The target is cytochrome b562 from Chromobacterium, a helical protein that may be shown here as a single domain. Its sequence is: MIAPIFCFVLLHAPSARAGELKSVMKDMKAAMSGAMGSATLPEFTKQLERLRQDAQIASRLSYSGDAATYRQGMQDLQRNLEAAEREAKAGDLTAAKSALQLASRTKRRYHDLLN

The binder is a nanobody, a single antibody domain that meets its target mainly through three loops, CDR1, CDR2 and CDR3. Residues in both chains are numbered sequentially along the sequence shown. The starting design is: QVQLVETGGGSVQAGDSLTLSCAASERDLNILMLGWYRQVPGKEREPVAALKISSGSTNYADSVEGRFTISRDNAKNTMYLRMSSLKPEDTAVYYCAAIAAGYSGDAYDYWGQGTQVTVSS

Structure prediction before any mutation:
């Protein structure tokens, strides 16, 4: 009785790793939405930095599925976010949001491939 | 090179509390995420808690949710794991770990040497 419960608890370790990635992905979604909904460059830049840091973390966490596709998706996402940052630093909120929309499409594309 | 050092381990009774500390060497670090892992001899190292530096958001393993709290003191460059309502099943070597910007590969770039926690019934 006790042994099966103890073994079952130990088998949750892989789920805890999935929990780390899930938490980061939820924050990425919130940051993406916040950036697209911002009215000013300071607001946009704050959310974009949050999103960039989350993408860096996500790229370092193990993915249980197709690791190669996942890694490529994270690399593409990071490149798109760099482009959005360049536009924001240039003072162009509209262009920064356009670049971020590309990142959103990239994220959606890889999500579909990984289903 | 970043060096992480865990302290605060020891032997306690079930139901007790214990706080672990993890100190980083004095370096300019772009740490993105900090974590605690634990390992029972003969078993794989398992995640316990994680803290994202920029947002402060946390994630916990199901087995410790509600009992353990990860936190950080920026001024002291120290991370903590406060463990309450300890159970014999929490007996393990506890490791702190960090993900830094600018690296690739495995999930965590730096690991501590570990500190033993023993919980007697």
């Amino acid at each position: 009785m006790i042994a099966p419960i103890f073994c079952f608890v130990l088998l949750h370790a892989p789920s805890a790793r999935a929990g780390e990635l899930k938490s980061v992905m939820k924050d990425m979604k919130a940051a993406m939405s916040g950036a697209m909904g911002s009215a000013t460059l300071p607001e946009f830049t704050k959310q974009l930095e949050r999103l960039r840091q989350d993408a860096q973390i996500a790229s370092r966490l193990s993915y249980s599925g197709d690791a190669a596709t996942y890694r490529q998706g994270m690399q593409d996402l990071q490149r798109n976010l760099e482009a959005a940052e360049r536009e924001a630093k240039a003072g162009d909120l509209t262009a920064a949001k356009s670049a971020l929309q590309l990142a959103s499409r990239t994220k959606r594309r890889y999500h579909d491939l990984l289903n | 090179q970043v060096q992480l050092v865990e302290t605060g381990g020891g032997s306690v009774q079930a139901g007790d509390s214990l706080t672990l500390s993890c100190a980083a060497s004095e370096r300019d670090l772009n740490i993105l995420m900090l974590g605690w892992y634990r390992q029972v001899p003969g078993k794989e190292r398992e995640p316990v808690a994680a803290l994202k530096i920029s947002s402060g958001s946390t994630n916990y393993a199901d087995s410790v949710e509600g009992r353990f709290t990860i936190s950080r003191d920026n001024a002291k460059n120290t991370m903590y794991l406060r463990m309450s309502s300890l159970k014999p099943e929490d007996t393990a070597v506890y490791y702190c770990a960090a993900i830094a910007a600018g690296y690739s590969g495995d999930a965590y770039d730096y690991w501590g040497q570990g500190t033993q926690v023993t919980v007697s019934s």

Take every effect on binding described here as a prediction read from modelled structures; neither the structures nor the outcomes were measured. The starting design did not settle into a pose that could be trusted, so its contacts could not be described residue by residue. It offered the target a mixed surface: greasy residues in CDR1 (I31, L32, M33), small polar ones and a lysine in CDR2 (K52, S54, S55, S57), and a long CDR3 rich in small residues, tyrosines and acids. Each mutant was compared with the parent sequence, meaning the best design at that point, which was at first the starting design itself.

## A50L

The substitution put leucine in place of alanine at position 50, at the start of CDR2. It was expected to hurt binding, and the parent sequence stayed as it was. Neither A50 in the parent nor L50 in the mutant had a dependable pose, so there were no contacts to compare. One possible reason is bulk: leucine is much larger than alanine and may not have fitted where the small residue did.

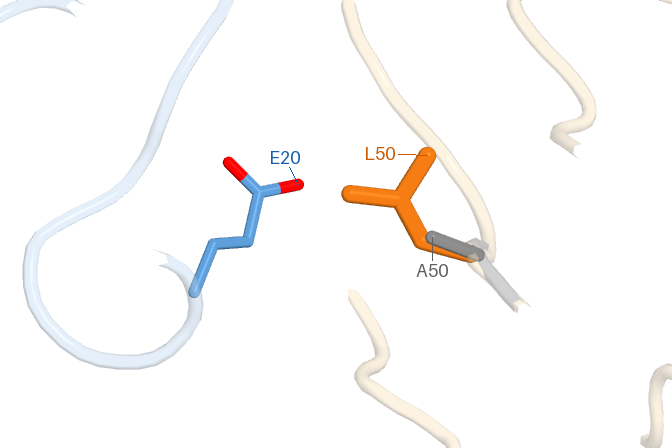
Close-up of A50L, with the old binder laid onto the new pose: the old side chain is gray, the new one orange, and target residue E20 blue. The close-ups each come from a single predicted structure, whose polar contacts are dashed; the description keeps to bonds found in a majority of the models.

## K52L

Here the lysine at position 52 of CDR2 became leucine, a change from a long, charged side chain to a greasy one. The mutant was expected to help, and it became the parent sequence. K52 had no reliable placement, whereas L52 rested against the target's V24 and D27, two helix residues. Leucine probably suited the greasy side chain of V24. What lysine had been doing near the acidic D27 could not be judged, because its pose was unclear.

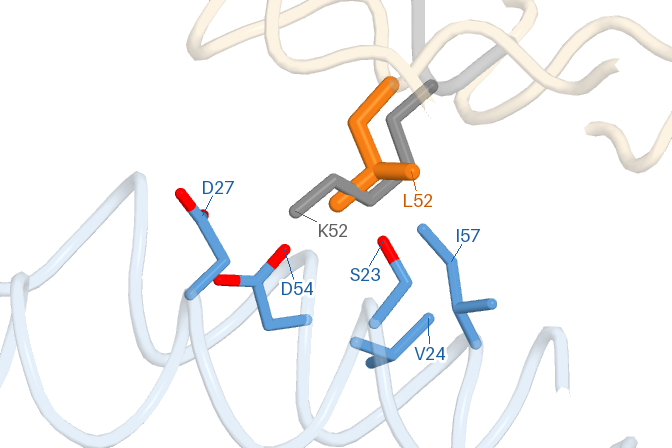
Close-up of K52L, with target residues S23, V24, D27, D54 and I57 drawn.

## L32N

In CDR1, leucine 32 was exchanged for asparagine, which is polar and somewhat smaller in its greasy reach. This was expected to hurt binding badly, and the parent sequence was kept. L32 had nestled against Q53, Q56 and I57 on a target helix. With N32 the modelled pose was no longer dependable, and none of those contacts could be relied on. The likely reason is that asparagine gave up the greasy contact with I57 that leucine had supplied.

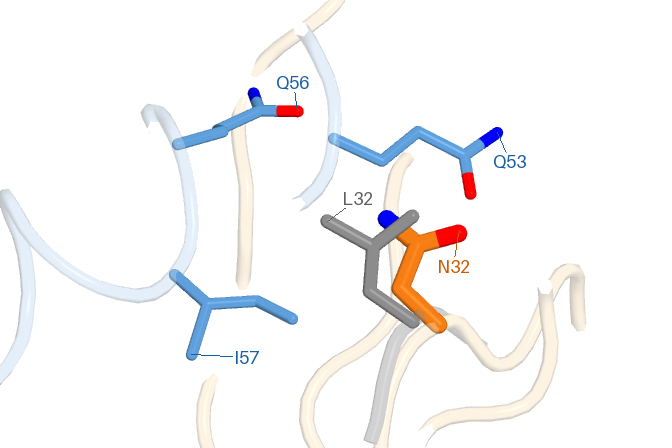
Close-up of L32N, with the mutant laid onto the parent's pose and target residues Q53, Q56 and I57 drawn.

## D109S

This substitution replaced the aspartate at position 109, near the end of CDR3, with serine. It was expected neither to help nor to hurt noticeably, and the parent sequence was unchanged. D109 had formed a salt bridge with the target's R60; S109 formed a hydrogen bond to the same arginine. A polar partner for R60 therefore remained, which may be why losing the negative charge cost so little.

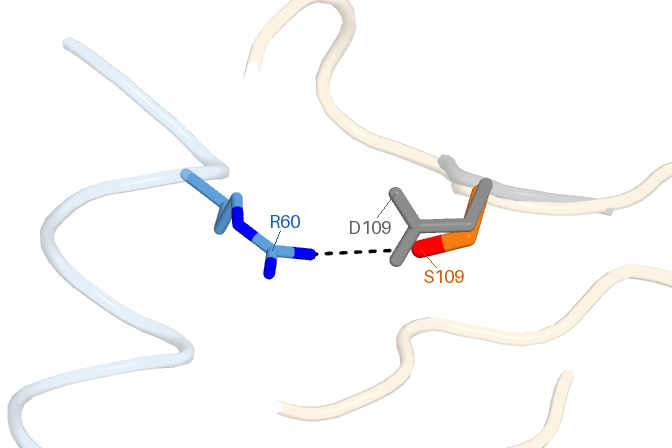
Close-up of D109S, with the old binder laid onto the new pose and target residue R60 drawn.

## I99P

At position 99, early in CDR3, isoleucine gave way to proline. A large loss was expected, and the parent sequence was retained. I99 had lain against R60, making contact with the long side chain of that arginine. P99 had no trustworthy pose. Proline restricts the backbone, so it may have disturbed the shape of the loop as well as removing the isoleucine side chain; the model does not separate the two.

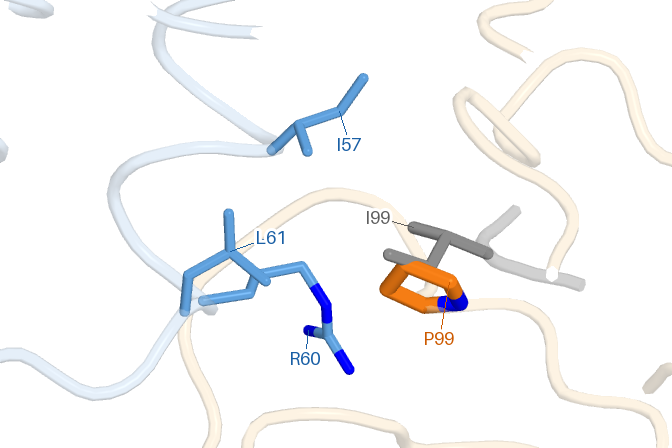
Close-up of I99P, with target residues I57, R60 and L61 drawn.

## A101F

Alanine 101 in CDR3 was swapped for phenylalanine, which is far larger and aromatic. The mutant was expected to hurt, so the parent sequence carried on. A101 had only grazed the target's Q56, while F101 lay firmly against it. At the same time, L32 in CDR1 lost its own contact with Q56. The new ring may simply have taken over a place that leucine already filled, at a net cost.

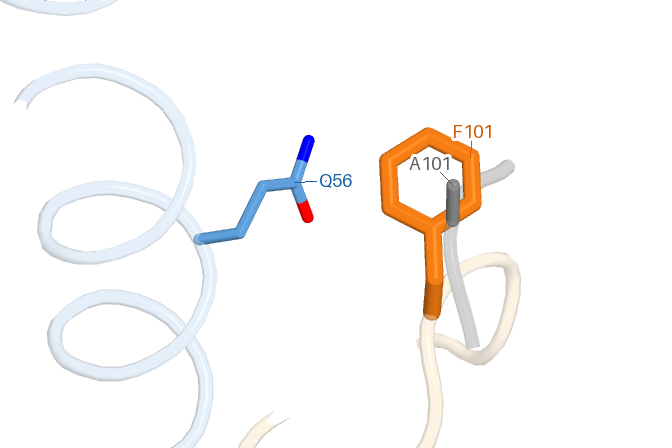
Close-up of A101F, with target residue Q56 drawn.

## S104G

Serine 104, in the middle of CDR3, became glycine, losing its side chain altogether. No real change was expected, and the parent sequence stood. Both S104 and G104 had only a slight contact with R60. A side chain that did so little at the interface would not be much missed, which fits the result.

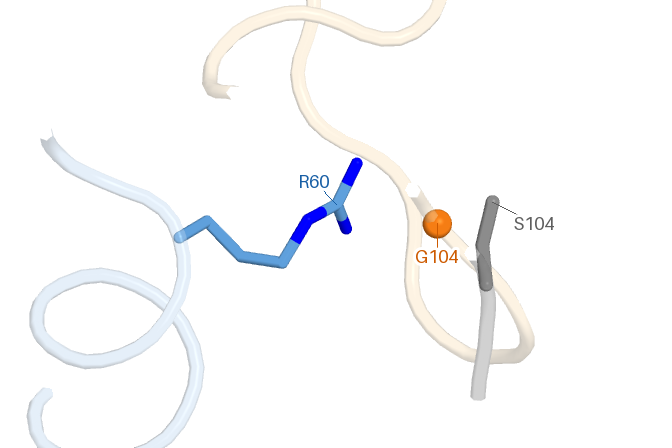
Close-up of S104G, with target residue R60 drawn.

## A107G

The substitution at position 107, further along CDR3, also removed a side chain, this time alanine's single methyl group. It was expected to help, and the mutant became the parent sequence, now carrying K52L and A107G. A107 had made only a light contact with R60. G107 used its backbone to hydrogen-bond with R60, including a bond between the two backbones. Glycine is smaller and more flexible than alanine, which may have let the loop come close enough for these bonds.

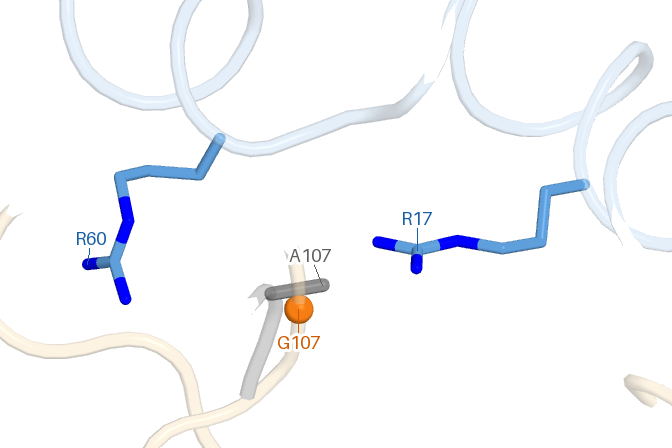
Close-up of A107G, with the old binder laid onto the new pose and target residues R17 and R60 drawn.

## D106P

Next to that glycine, aspartate 106 was changed to proline. The expected effect was about neutral, and the parent sequence was not replaced. D106 had hydrogen-bonded to S62, a loop residue of the target; P106 made only a slight contact with R60. Elsewhere, N59 in CDR2 gained a contact with G19, while framework residue P47 lost its contact with A16. These shifts may have offset one another, though the contacts alone do not settle it.

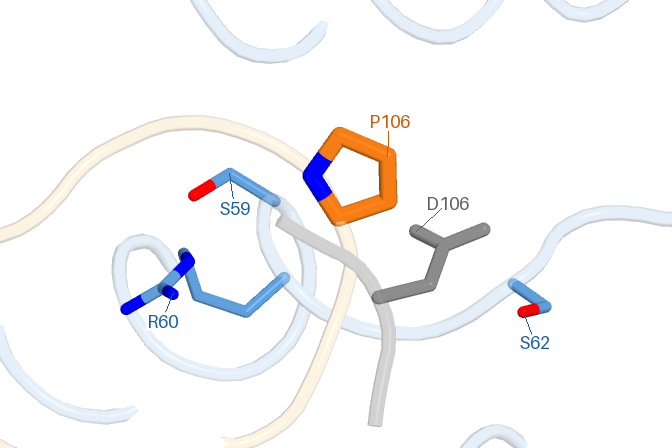
Close-up of D106P, with target residues S59, R60 and S62 drawn.

## Y108R

Tyrosine 108, near the end of CDR3, was replaced by arginine, so an aromatic side chain gave way to a positively charged one. This was expected to hurt, and the parent sequence remained. Y108 had formed a hydrogen bond to the target's E20, whereas R108 only brushed R60. In CDR2, S55 lost its contact with R50, S57 its hydrogen bond to D27, and N59 its contact with S23. Two gains, a hydrogen bond from S54 to D27 and a contact between I99 and I57, did not make up for this. Arginine's charge is the same as that of R60, which may have helped unsettle the arrangement.

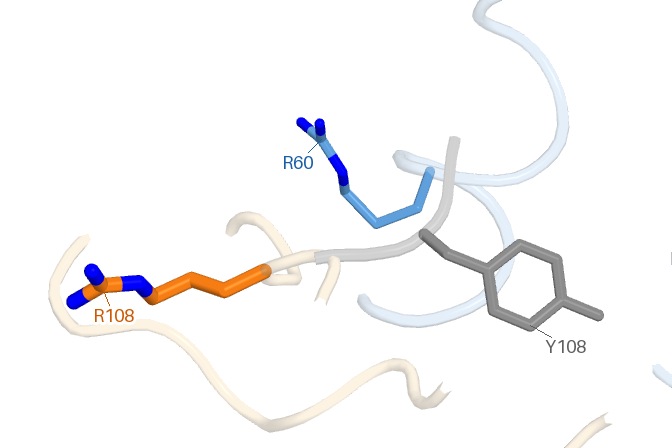
Close-up of Y108R, with the old binder laid onto the new pose and target residue R60 drawn.

## S55H

In CDR2, serine 55 was exchanged for histidine, a larger, ringed side chain. The mutant was expected to hurt binding, and the parent sequence held its place. S55 had hydrogen-bonded to D27 and lain against R50. H55 kept both interactions and added further contact with D27. The listed contacts therefore do not explain the loss; the extra bulk may have carried a cost that they do not show.

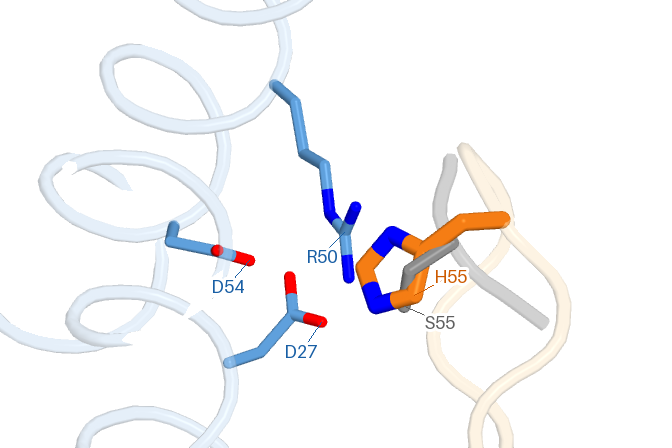
Close-up of S55H, with target residues D27, R50 and D54 drawn.

## D106N

Position 106 was altered again, this time from aspartate to asparagine, which is nearly the same size but uncharged. The substitution was expected to leave binding much as it was, and the parent sequence did not change. D106 and N106 both hydrogen-bonded to S62. With that bond preserved, the negative charge itself seems to have mattered little here.

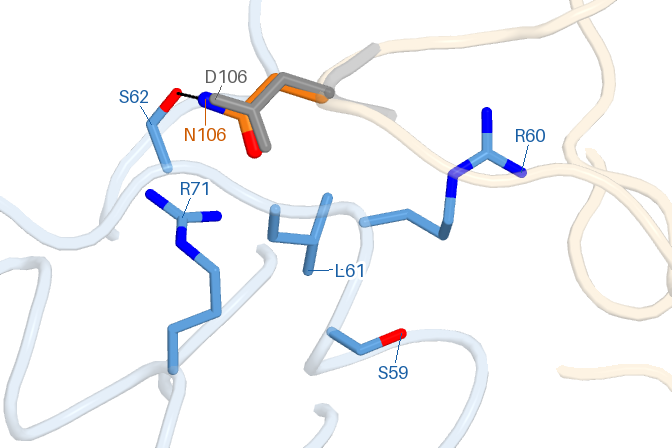
Close-up of D106N, with target residues S59, R60, L61, S62 and R71 drawn.

## S57R

Serine 57, towards the end of CDR2, became arginine, much longer and positively charged. It was expected to help, and the parent sequence now carried K52L, A107G and S57R. S57 had made a hydrogen bond to D27. R57 formed a salt bridge with that same aspartate and also lay along K26 and D27. It sat close to R50, which has the same charge, an arrangement that would normally be unfavorable. The attraction to D27 presumably outweighed that repulsion.

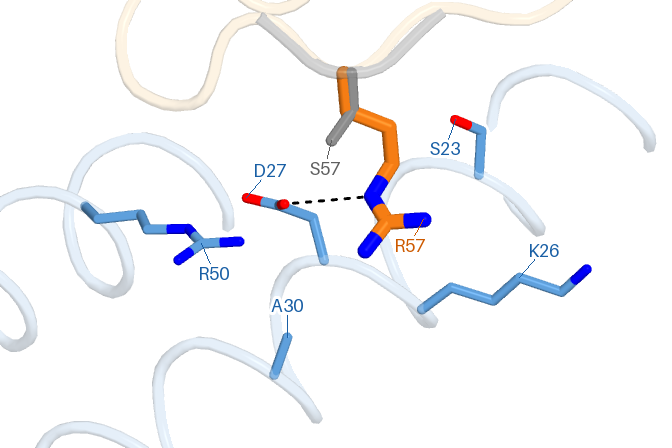
Close-up of S57R, with target residues S23, K26, D27, A30 and R50 drawn.

## Y103G

In CDR3, tyrosine 103 was cut back to glycine. Binding was expected to stay about level, and the parent sequence was left alone. Y103 had barely reached R60, and G103 did no more. The neighboring S104 gained a hydrogen bond from its backbone to R60. The large aromatic side chain apparently contributed little at this spot, so its removal was tolerated.

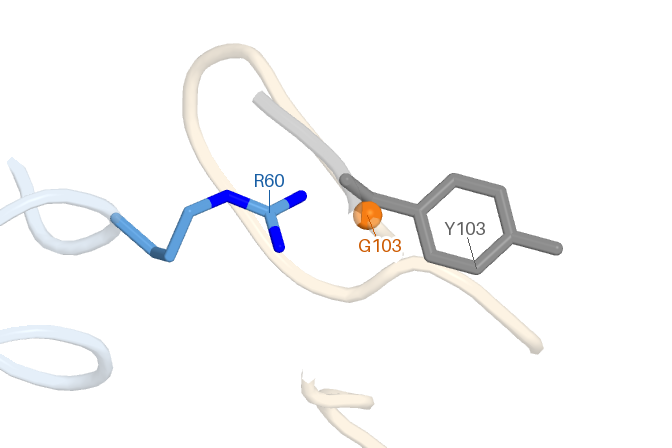
Close-up of Y103G, with target residue R60 drawn.

## R57E

This mutant reversed the charge at position 57 of CDR2, from arginine to glutamate. It was expected to hurt, and R57 stayed in the parent sequence. R57 had paired with D27 and lain against K26 and D27. E57 formed a salt bridge with K26 instead, so it did find a partner of opposite charge. It gave up the attraction to D27, though, and placed a negative charge in that acidic residue's neighborhood, which probably explains the loss.

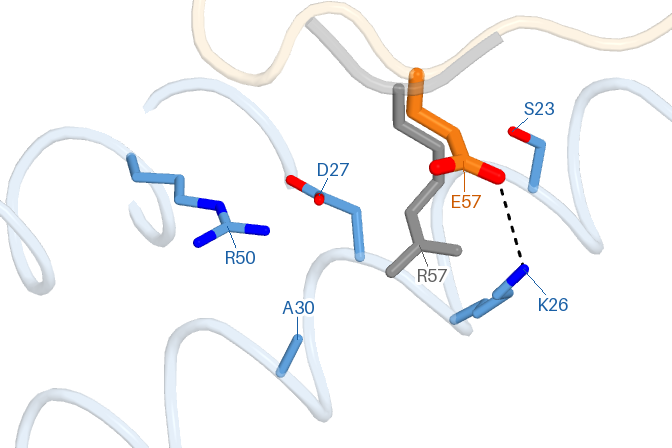
Close-up of R57E, with target residues S23, K26, D27, A30 and R50 drawn.

## R57L

The same arginine was next replaced by leucine, which is greasy and uncharged. This too was expected to hurt, leaving the parent sequence in place. L57 still touched D27, but the salt bridge was gone. A50 gained a contact with E20, and N59 one with G19, while L52 lost its contact with D27 and S55 its contact with R50. Leucine cannot answer the charge of D27, a plausible reason for the poorer result.

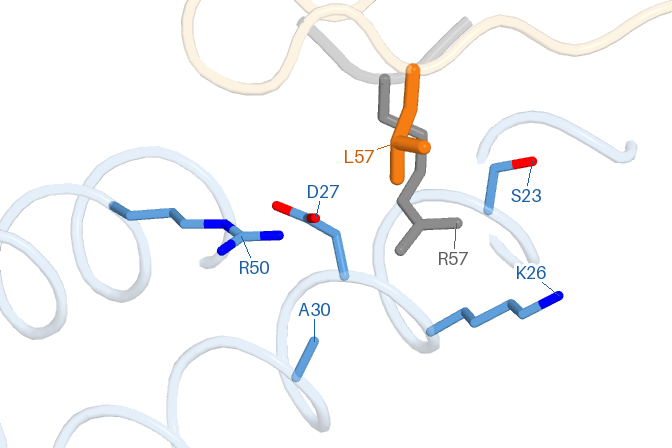
Close-up of R57L, with target residues S23, K26, D27, A30 and R50 drawn.

## I99L

At position 99 in CDR3, isoleucine became leucine, a side chain of the same size with its branch one carbon further out. The mutant was expected to help, and it became the parent sequence. Both I99 and L99 lay against R60. Around them, the backbones of A100 and Y103 gained hydrogen bonds to R60, and Y108 gained a contact with E20, while M33 lost its own contact with E20. The different branching may have let the loop settle better around R60.

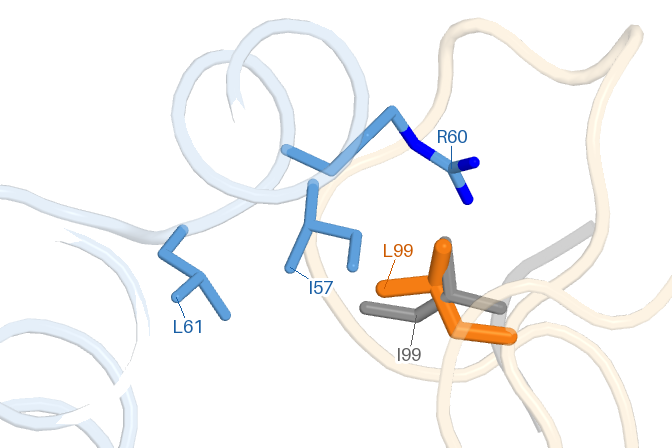
Close-up of I99L, with target residues I57, R60 and L61 drawn.

## N30F

In CDR1, asparagine 30 was changed to phenylalanine. Little difference was expected, and N30 was kept. N30 had no lasting contact with the target, and F30 only skimmed Q53. A greasy ring with so little to rest against would add little, consistent with the flat result.

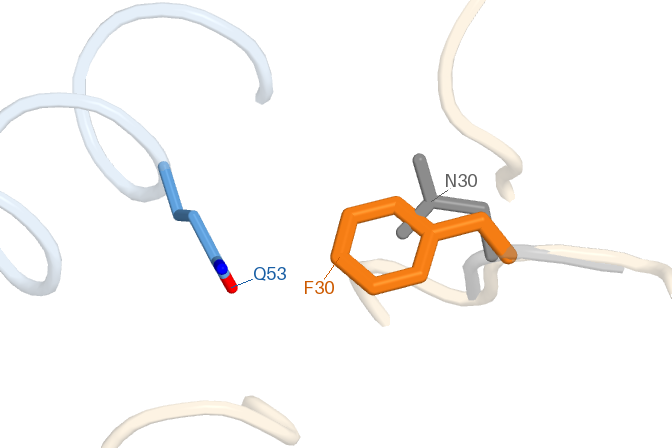
Close-up of N30F, with target residue Q53 drawn.

## The best design and what this target wants

The best design carried four substitutions, K52L, S57R, I99L and A107G, and was expected to bind far better than the starting design, in a pose the model now placed with confidence. Its sequence is: QVQLVETGGGSVQAGDSLTLSCAASERDLNILMLGWYRQVPGKEREPVAALLISSGRTNYADSVEGRFTISRDNAKNTMYLRMSSLKPEDTAVYYCAALAAGYSGDGYDYWGQGTQVTVSS

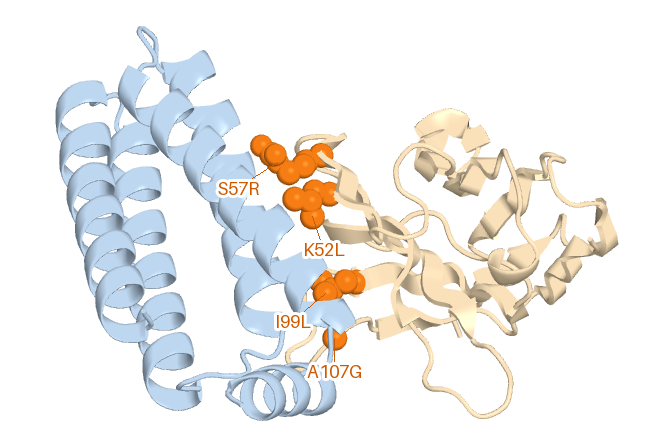
The whole final complex, with the target pale blue, the binder pale orange, and the side chains that differ from the start shown as orange spheres.

The predictions favored a binder that joined a greasy patch to well-matched polar and charged contacts. In CDR1, L32 lay against Q53, Q56 and I57. A greasy side chain seemed to be needed there, since asparagine was expected to cost a great deal. In CDR2, position 52 favored leucine, which rested on V24 and D27. Position 57 favored a positive charge facing D27: arginine was preferred over serine, glutamate and leucine, even with R50 close by. Position 55 was better left as serine, and position 50 as alanine, where leucine was expected to hurt.

CDR3 worked largely around R60. Leucine was the best of the three residues tried at position 99, and proline there was strongly disfavored. Glycine at 107 was preferred over alanine and brought backbone hydrogen bonds to R60. Y108 held E20, and arginine was a poor substitute. D109 paired with R60, but serine was expected to do about as well, so a polar group may be enough. At 106, aspartate bonded to S62, yet asparagine and even proline were expected to make little difference.

Positions 30, 103 and 104 tolerated the single changes tried, which makes them weak places to look for gains. A large side chain was no benefit in itself: phenylalanine at 101 made more contact with Q56 and was still expected to hurt. For this target, the predictions favor keeping L32, L52, R57, L99, G107 and Y108, and avoiding proline at 99, added bulk at 50, 55 and 101, and a negative or greasy side chain facing D27 from position 57.